Lecture notes: point changes in a nanobody against an ABM domain-containing protein

The target is an ABM domain-containing protein from Prymnesiophyceae, and the binder is a nanobody.

Target sequence: MGWVLSIKMTFGSAAERDRFGELFRPLAEWVTANEPNTLAYDLLLSDKDECVACVFERYATKADLATHQQSEPFKAFKAGLAEAEAAGTIHRVSVDGHSFNEAQVGHMQRRG

Starting nanobody, the first baseline, numbered sequentially along the chain: QVQLQESGGGLVQAGGSLRLSCAVSGIISRPRDNYWYRQAPGKQRELVAIILSNGSIYYADSAKGRFTISRDNTKNTVYLQMDNLKPEDTAVYYCNAEADFEFYWGQGTQVTVSS

Predicted complex (target, then binder):
Amino acid sequence: MGWVLSIKMTFGSAAERDRFGELFRPLAEWVTANEPNTLAYDLLLSDKDECVACVFERYATKADLATHQQSEPFKAFKAGLAEAEAAGTIHRVSVDGHSFNEAQVGHMQRRG
Amino acid sequence: QVQLQESGGGLVQAGGSLRLSCAVSGIISRPRDNYWYRQAPGKQRELVAIILSNGSIYYADSAKGRFTISRDNTKNTVYLQMDNLKPEDTAVYYCNAEADFEFYWGQGTQVTVSS
Repeated sequence: MGWVLSIKMTFGSAAERDRFGELFRPLAEWVTANEPNTLAYDLLLSDKDECVACVFERYATKADLATHQQSEPFKAFKAGLAEAEAAGTIHRVSVDGHSFNEAQVGHMQRRG
Repeated sequence: QVQLQESGGGLVQAGGSLRLSCAVSGIISRPRDNYWYRQAPGKQRELVAIILSNGSIYYADSAKGRFTISRDNTKNTVYLQMDNLKPEDTAVYYCNAEADFEFYWGQGTQVTVSS
């Protein structure tokens, strides 16, 4: 049963959202190349609020999250984010994460 | 439900020490990231310290050398040892926990440092 995680974040500024994206990019690229059971791993940018982004993750099973979290690129991302927050170069004003079981409704393949 | 409760705040003279505690109840099935924040009147909330699930620790510049974050997983409690306190450390201190990509906040504990 597929398992989904949605993490909506509001940053202190548009520049801080951009910095988060730069930290996230190497992790996302590595996941795409190396984690066949991570079925989606997307950075989404709000079209209405330049301080808001969402990370959307889909896994084949919930257990695949644990495998992902043990990867060295994930650990490096967490360390980089913690360092940026401690330095004050990224502020996460709010974070709203939630997990879901797939309901088997919709599920479109990429059309392009 | 996961709940966080801060304690250990109070009034202290400059140069003194306080130890804040953050008791985490509810979900205890795995290590989690823990944070301390503070907010002084009229100021933006700021990070003080982080301890990641793997044990890595980070401090804001204002806290380095004076504050120590630690975690006791057997008591499900996070600590902030604050030494050599200064009047500018006066704030409400909040603990935060990230578990399973959810973020939980405590209600805060007041720290007041008199000059």

Every structure and every binding outcome below was computed from predicted interfaces; none has been measured in a laboratory.

1. The first mutant changed aspartate 33 to phenylalanine, and relative to the baseline its predicted binding deteriorated. Residue 33 sits in CDR1, the first binding loop. In the baseline, the binder's Asp33 formed a salt bridge with Lys78, on a helix of the target. Phe33 still lay against Lys78 but had no charge to pair with it, and a large nonpolar ring was probably a poor substitute beside a lysine. Elsewhere, the binder's Tyr37 gained a hydrogen bond to the target's Glu85, while Leu52 lost its contact with Ala82. The starting design remained the baseline.

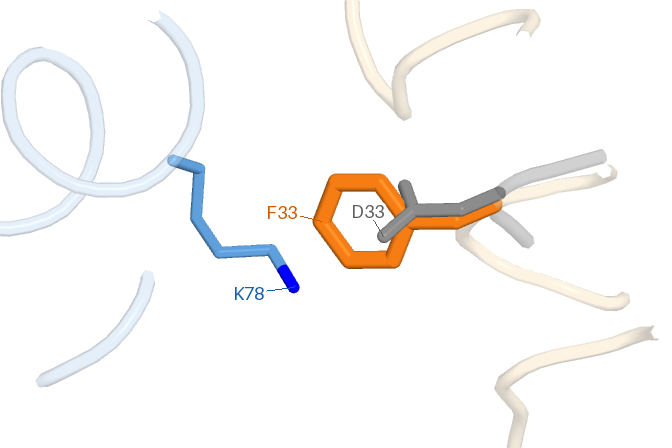
Close-up of aspartate 33 to phenylalanine, with the old side chain in gray, the new one in orange and the target's Lys78 in blue. Only one of the repeated predictions is pictured each time, with dashes for its possible hydrogen bonds; the text follows the consensus of the predictions, so the two can differ.

2. The tyrosine 58 to arginine mutant underperformed the baseline in predicted binding. Tyr58 belongs to CDR2, the second binding loop, and its ring rested on the target's Ala82 and Glu83, neighbors on a helix. Arg58 kept the contact with Ala82 and added a salt bridge with Glu83, an apparently sensible pairing of opposite charges. That gain did not pay for the change. A likely reason is that an aromatic ring suits the small, nonpolar alanine better than a charged chain does. The baseline stayed as it was.

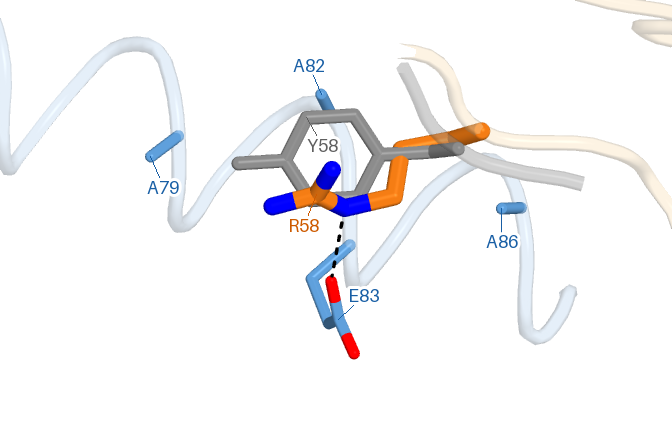
Close-up of tyrosine 58 to arginine, with the target's Ala79, Ala82, Glu83 and Ala86.

3. It was through phenylalanine 103 to isoleucine that the binder was modified next, and its predicted affinity for the target held steady. Residue 103 lies in CDR3, the third binding loop, where Phe103 pressed against Val95 on a strand of the target. Ile103 kept that same contact. Both side chains are nonpolar, which probably explains why one could stand in for the other, even though the aromatic ring was gone. With no predicted gain, the change was not carried forward.

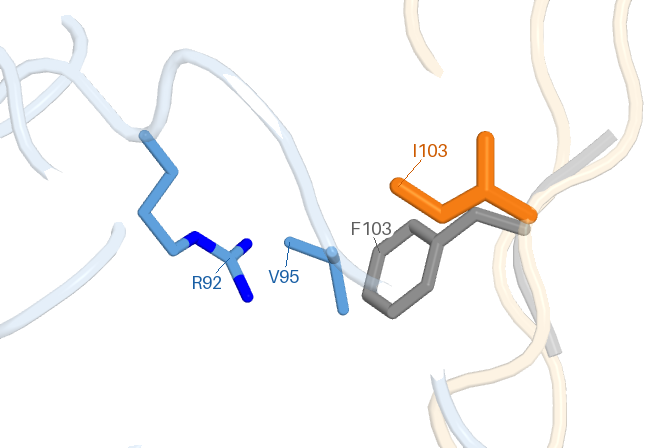
Close-up of phenylalanine 103 to isoleucine, with the target's Arg92 and Val95.

4. With aspartate 33 changed to threonine, the complex was predicted to bind about as tightly as the baseline. This was a second test of the CDR1 position that paired with the target's Lys78. Threonine is small and polar but uncharged, so the salt bridge disappeared and only a marginal contact with Lys78 remained. The level result suggests that this salt bridge, taken alone, contributed little to the prediction. Losing it therefore cannot fully account for the poorer phenylalanine mutant; the size and nonpolar character of that side chain may have mattered more. Asp33 stayed in the baseline.

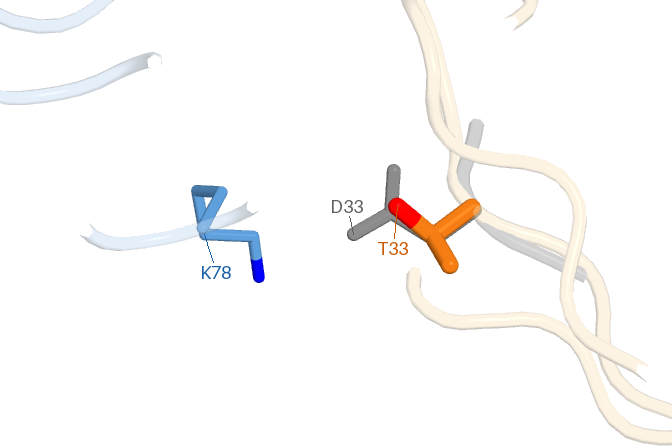
Close-up of aspartate 33 to threonine, with the target's Lys78.

5. For the proline 31 to asparagine mutant, predicted binding improved relative to the baseline. Pro31, also in CDR1, had no lasting contact with the target. Asn31 reached the target's helix, but only just, grazing Gln69. Both of those side chains are polar, so they are compatible neighbors, yet so slight a contact does not really explain the gain. The result is best remembered as a favorable prediction without a clear cause. The change was carried forward, and the design with Asn31 became the new baseline.

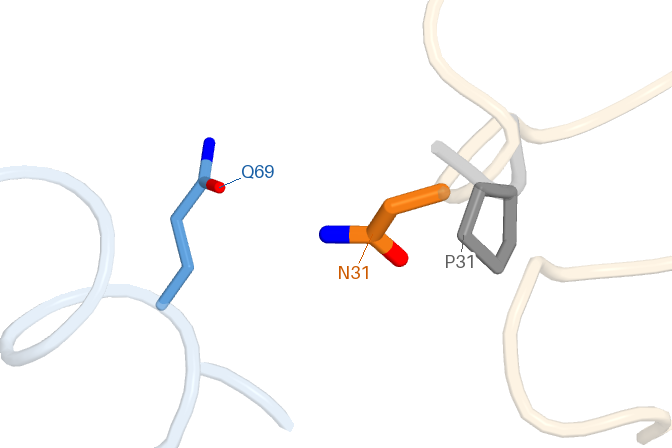
Close-up of proline 31 to asparagine, with the target's Gln69.

6. The phenylalanine 101 to histidine mutant's predicted binding fell short of the baseline's. Phe101, in CDR3, lay against a largely nonpolar patch of the target: Leu5 and Ile7 on a strand, with Leu65 and Gln69 on a helix. His101 kept Leu5 and Ile7, gained a hydrogen bond to Gln69 and gave up Leu65, which the binder's Asp100 now touched instead. Histidine is more polar than phenylalanine, so it was probably less at home among these nonpolar side chains. The baseline kept Phe101.

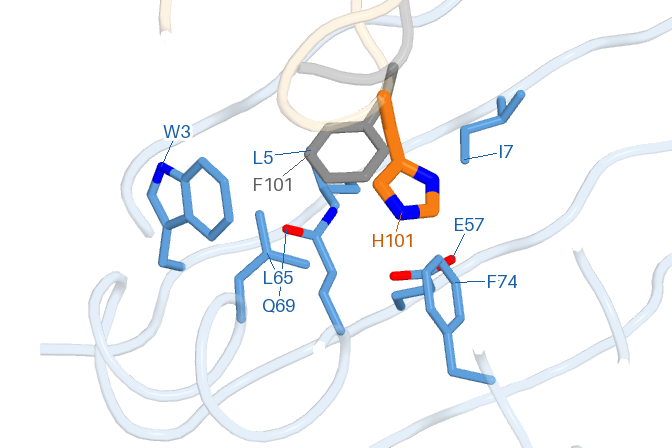
Close-up of phenylalanine 101 to histidine, with the target's Trp3, Leu5, Ile7, Glu57, Leu65, Gln69 and Phe74.

7. The binder was next modified through tyrosine 58 to tryptophan, and its predicted affinity fell a long way. In the baseline, Tyr58 of CDR2 still rested on the target's Ala82 and Glu83. For Trp58 the modelling gave no reliable placement against the target, so there are no new contacts to compare. Tryptophan is aromatic like tyrosine but considerably larger, and the extra bulk may not have fitted here. That remains a guess, since the structure could not confirm it. The change was dropped.

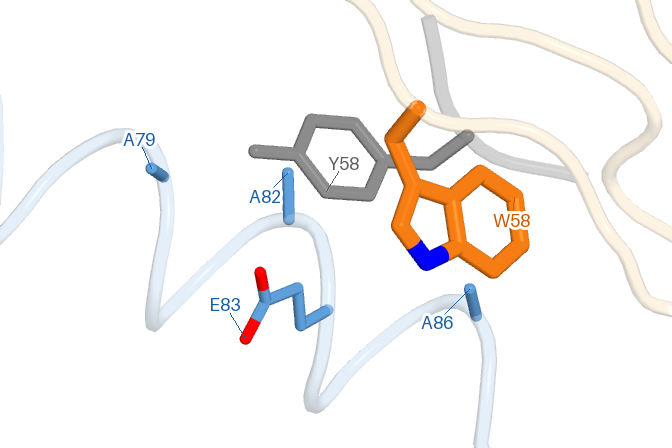
Close-up of tyrosine 58 to tryptophan, with the target's Ala79, Ala82, Glu83 and Ala86.

8. The complex between the target and the isoleucine 50 to asparagine mutant was predicted to bind far less tightly than the baseline. Ile50, in CDR2, made nonpolar contact with the target's Ala82, the same helix residue that Tyr58 touched. With asparagine there, the prediction no longer settled on a trustworthy arrangement of the two proteins, so the new contacts cannot be read. Placing a polar side chain where a nonpolar one had met an alanine is the likeliest source of the trouble. Ile50 was retained.

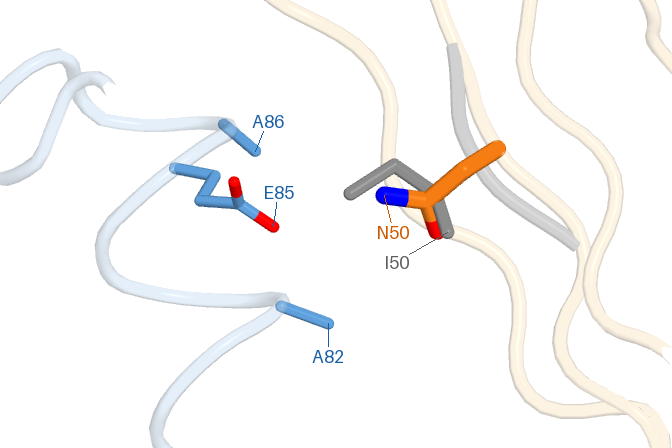
Close-up of isoleucine 50 to asparagine, with the mutant laid onto the earlier design's pose and the target's Ala82, Glu85 and Ala86 drawn.

9. For the phenylalanine 101 to asparagine mutant, predicted binding deteriorated relative to the baseline. Phe101 of CDR3 had touched the target's Leu5, Ile7, Leu65 and Gln69. Asn101 kept the two strand residues, Leu5 and Ile7, but lost both helix residues, while the binder's Phe103 picked up a contact with the target's Gly97. Asparagine is smaller and more polar than phenylalanine, so it probably covered this mostly nonpolar patch less well. The baseline was unchanged.

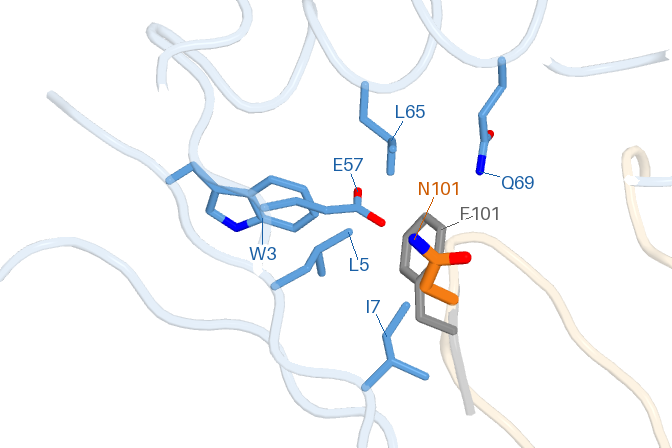
Close-up of phenylalanine 101 to asparagine, with the target's Trp3, Leu5, Ile7, Glu57, Leu65 and Gln69.

10. The tyrosine 35 to arginine mutant outperformed the baseline in predicted binding. Tyr35, at the end of CDR1, had formed a hydrogen bond to Arg92 in a loop of the target. Arg35 instead formed a salt bridge with the target's Glu85, and this pairing of opposite charges may underlie the gain. There were costs: two positive charges, Arg35 and the target's Arg92, now lay close together, and the binder's Glu98 lost its salt bridge with Lys78. Phe103, meanwhile, gained contact with Ser94 and a backbone-to-backbone hydrogen bond with Val95. The change was kept, so the baseline now carried Asn31 and Arg35.

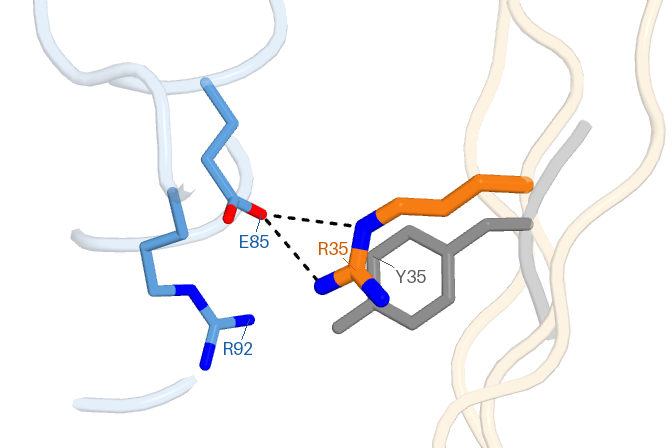
Close-up of tyrosine 35 to arginine, with the target's Glu85 and Arg92.

11. It was through aspartate 33 to tyrosine that this mutant was made, and its predicted affinity for the target fell. Asp33 had again been paired with the target's Lys78; Tyr33 lay against that lysine without a salt bridge. Two contacts appeared elsewhere, a hydrogen bond from the binder's Asn31 to Gln69 and a salt bridge from its Glu98 to Lys78, but they did not rescue the prediction. As with phenylalanine at this position, a bulky aromatic ring was probably a poor neighbor for the lysine. Asp33 stayed.

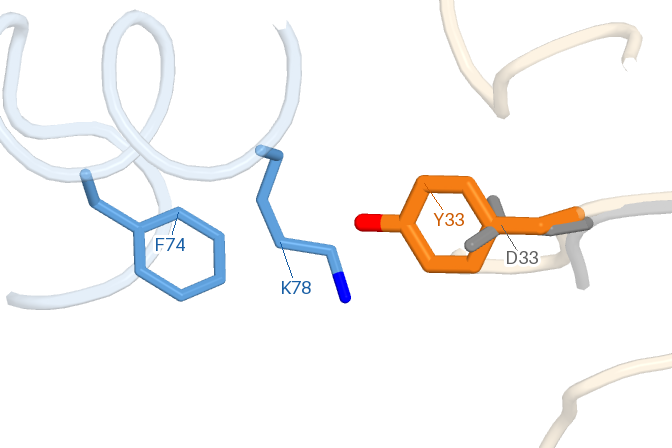
Close-up of aspartate 33 to tyrosine, with the target's Phe74 and Lys78.

12. The complex carrying tyrosine 58 to phenylalanine was predicted to bind about as tightly as the baseline. Tyr58 in CDR2 rested on the target's Ala79, Ala82 and Glu83, and Phe58 rested on the same three residues. The two side chains differ only by tyrosine's hydroxyl group, so that group probably contributes little here, while the ring they share preserves the contact. As there was no predicted advantage, Tyr58 remained in the baseline.

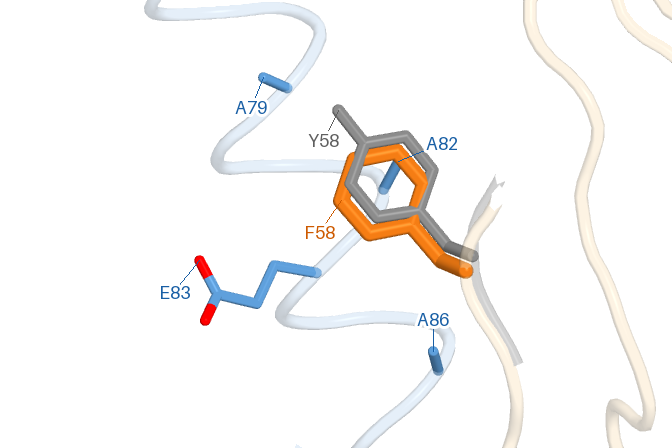
Close-up of tyrosine 58 to phenylalanine, with the target's Ala79, Ala82, Glu83 and Ala86.

13. For the glutamate 102 to serine mutant, predicted binding improved relative to the baseline. Glu102, in CDR3, had only brushed against Val95 and Gly97 on a strand of the target. The side chain of Ser102 formed a hydrogen bond to the backbone of Gly97. Replacing a glancing contact with a definite polar one is a plausible reason for the gain, though the change also removed a negative charge, and the two effects cannot be separated here. The change was carried forward, giving a baseline with Asn31, Arg35 and Ser102.

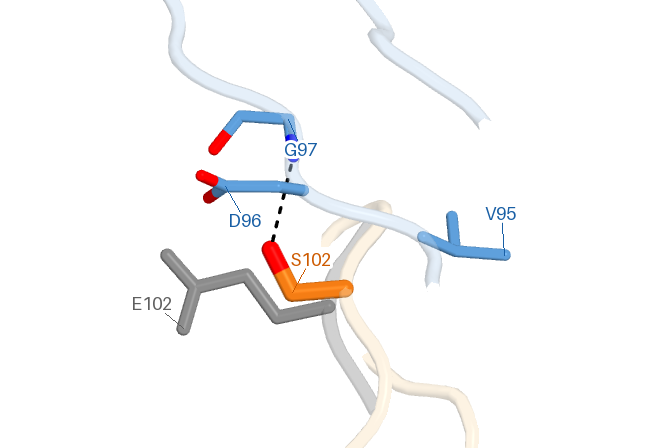
Close-up of glutamate 102 to serine, with the target's Val95, Asp96 and Gly97.

14. The phenylalanine 101 to histidine mutant, now built on the newer baseline, paralleled that baseline in predicted binding. Phe101 touched the target's Leu5, Ile7 and Leu65, and its backbone formed a hydrogen bond with the backbone of Gly97. His101 gave up Leu65, gained a hydrogen bond to Gln69 and kept the backbone bond. The same change had looked worse before Arg35 and Ser102 were present. The retained backbone bond may have made the side chain less critical, but the contacts do not settle the matter. Phe101 stayed.

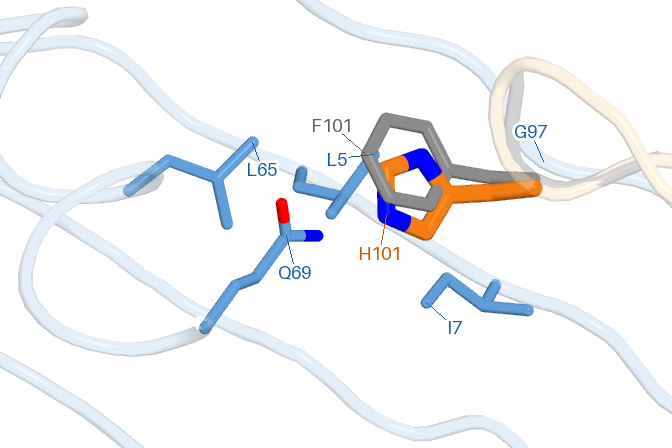
Close-up of phenylalanine 101 to histidine, with the target's Leu5, Ile7, Leu65, Gln69 and Gly97.

15. Tyrosine 58 to phenylalanine was the next modification, again on the newer baseline, and predicted affinity for the target held steady. Tyr58 lay on the target's Ala82 and Glu83; Phe58 kept both and also touched Ala79. The extra contact brought no predicted benefit. As before, the shared aromatic ring seems to be what counts, with the hydroxyl group dispensable. The baseline kept its tyrosine.

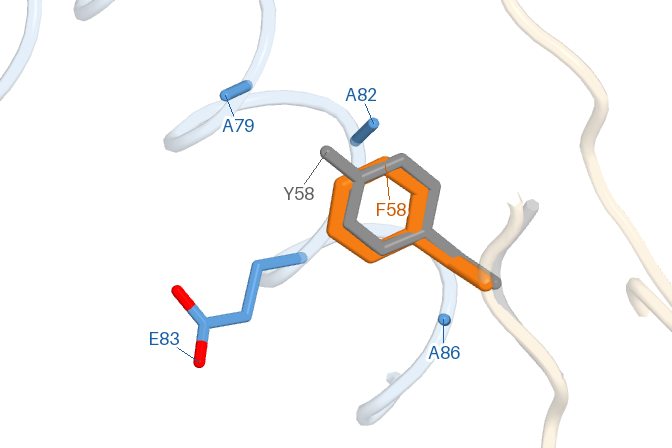
Close-up of tyrosine 58 to phenylalanine on the newer baseline, with the target's Ala79, Ala82, Glu83 and Ala86.

16. The complex between the target and the phenylalanine 101 to tyrosine mutant was predicted to bind about as tightly as the baseline. Tyr101 repeated everything Phe101 had done: contact with the target's Leu5, Ile7 and Leu65, and the backbone-to-backbone hydrogen bond with Gly97. The added hydroxyl group found no new partner, which fits a result that moved neither way. Phe101 was kept.

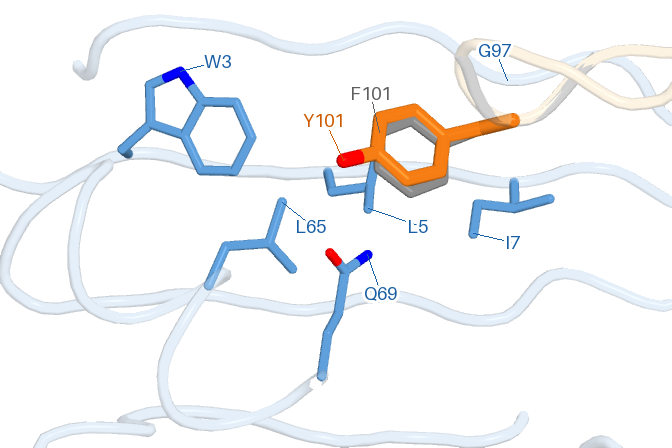
Close-up of phenylalanine 101 to tyrosine, with the target's Trp3, Leu5, Ile7, Leu65, Gln69 and Gly97.

17. For the aspartate 100 to tyrosine mutant, predicted binding was essentially unchanged relative to the baseline. Asp100, in CDR3, had no lasting contact with the target, and Tyr100 managed only a faint touch on Gly97. A larger side chain does not help much if it finds little to rest on, which probably explains the level result. Asp100 remained in place.

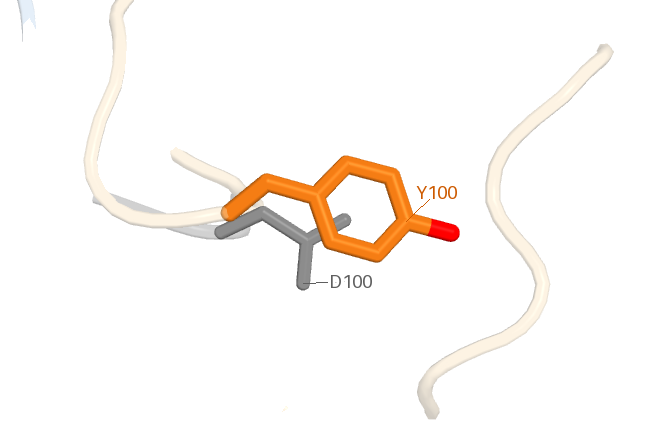
Close-up of aspartate 100 to tyrosine, with no target residue close enough to be drawn.

18. The phenylalanine 101 to asparagine mutant, retested on the newer baseline, matched that baseline in predicted binding. Asn101 lost the target's Leu65 but kept Leu5, Ile7 and the backbone-to-backbone hydrogen bond with Gly97. On the earlier baseline this change had been unfavorable. As with histidine, the surviving backbone bond may have cushioned the loss of nonpolar contact. Phe101 was still retained, since the swap offered no predicted gain.

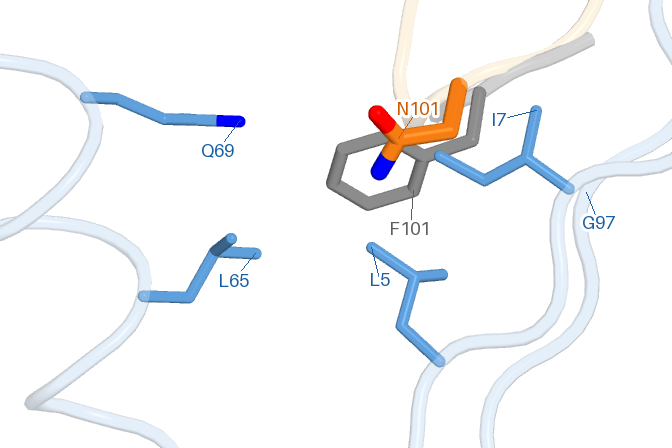
Close-up of phenylalanine 101 to asparagine, with the target's Leu5, Ile7, Leu65, Gln69 and Gly97.

19. The binder was modified through aspartate 33 to leucine, and its predicted affinity for the target fell. Asp33's salt bridge with Lys78 gave way to a marginal touch from Leu33, while the binder's Tyr58 gained contact with the target's Ala79. Threonine had also lost the salt bridge, without a penalty, so the missing charge is not a sufficient explanation. Leucine's larger, nonpolar side chain was probably the poorer match for a lysine. The change was not kept.

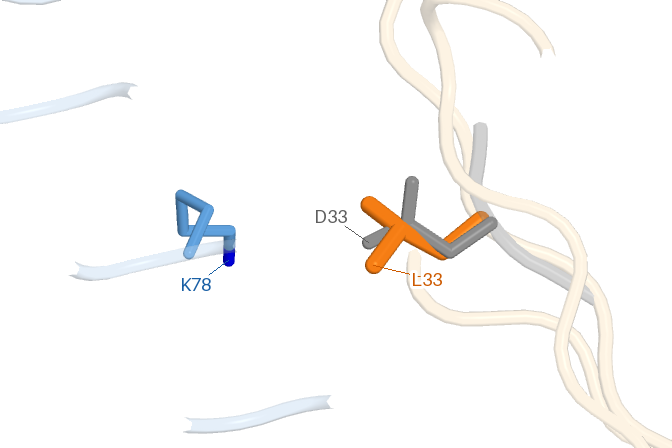
Close-up of aspartate 33 to leucine, with the target's Lys78.

The best design overall was therefore the mutant from trial 13, which combines proline 31 to asparagine, tyrosine 35 to arginine and glutamate 102 to serine. Its predicted binding was far better than that of the starting nanobody.

Final design: QVQLQESGGGLVQAGGSLRLSCAVSGIISRNRDNRWYRQAPGKQRELVAIILSNGSIYYADSAKGRFTISRDNTKNTVYLQMDNLKPEDTAVYYCNAEADFSFYWGQGTQVTVSS

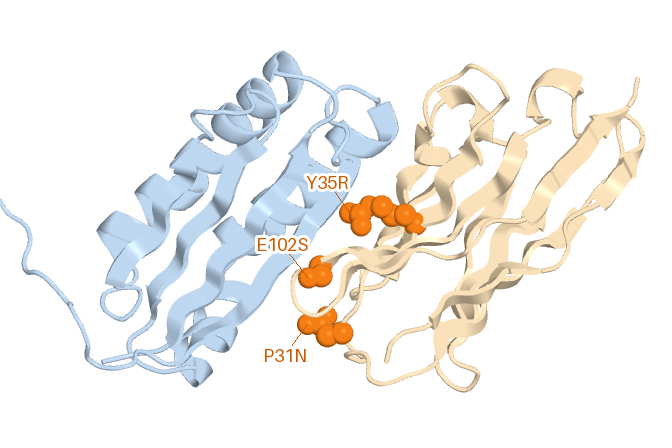
The whole final complex, with the target in pale blue, the binder in pale orange and the side chains that differ from the start as orange spheres.

What does this target want from a binder? The predictions favor a nonpolar CDR2 surface against the helix around Ala82. Ile50 should stay nonpolar, as asparagine there was strongly disfavored. Position 58 wants an aromatic ring of moderate size: tyrosine and phenylalanine were interchangeable, arginine was worse despite its salt bridge, and tryptophan was much worse.

Around the target's charged residues, the predictions favor matching each position with care. Arginine at 35 pairs with Glu85 and was favored, even with Arg92 close by. At 33, facing Lys78, aspartate or the small, polar threonine was acceptable, whereas phenylalanine, tyrosine and leucine were all worse. The lesson there is to avoid large, mainly nonpolar side chains, not to treat the salt bridge as essential.

In CDR3, serine at 102 was favored, probably for its hydrogen bond to the backbone of Gly97. Position 103 needs a nonpolar side chain against Val95, and isoleucine served as well as phenylalanine. Phenylalanine at 101 is a sound choice beside Leu5, Ile7 and Leu65. Histidine and asparagine were worse there at first but neutral once Arg35 and Ser102 were both in place, and which of those two changes brought the tolerance is unknown. A tyrosine at 100 added nothing.

Asparagine at 31 was favored over proline for reasons the contacts leave open. The broader caution is that a newly formed contact, even a salt bridge, did not guarantee a better prediction; what it replaced mattered too.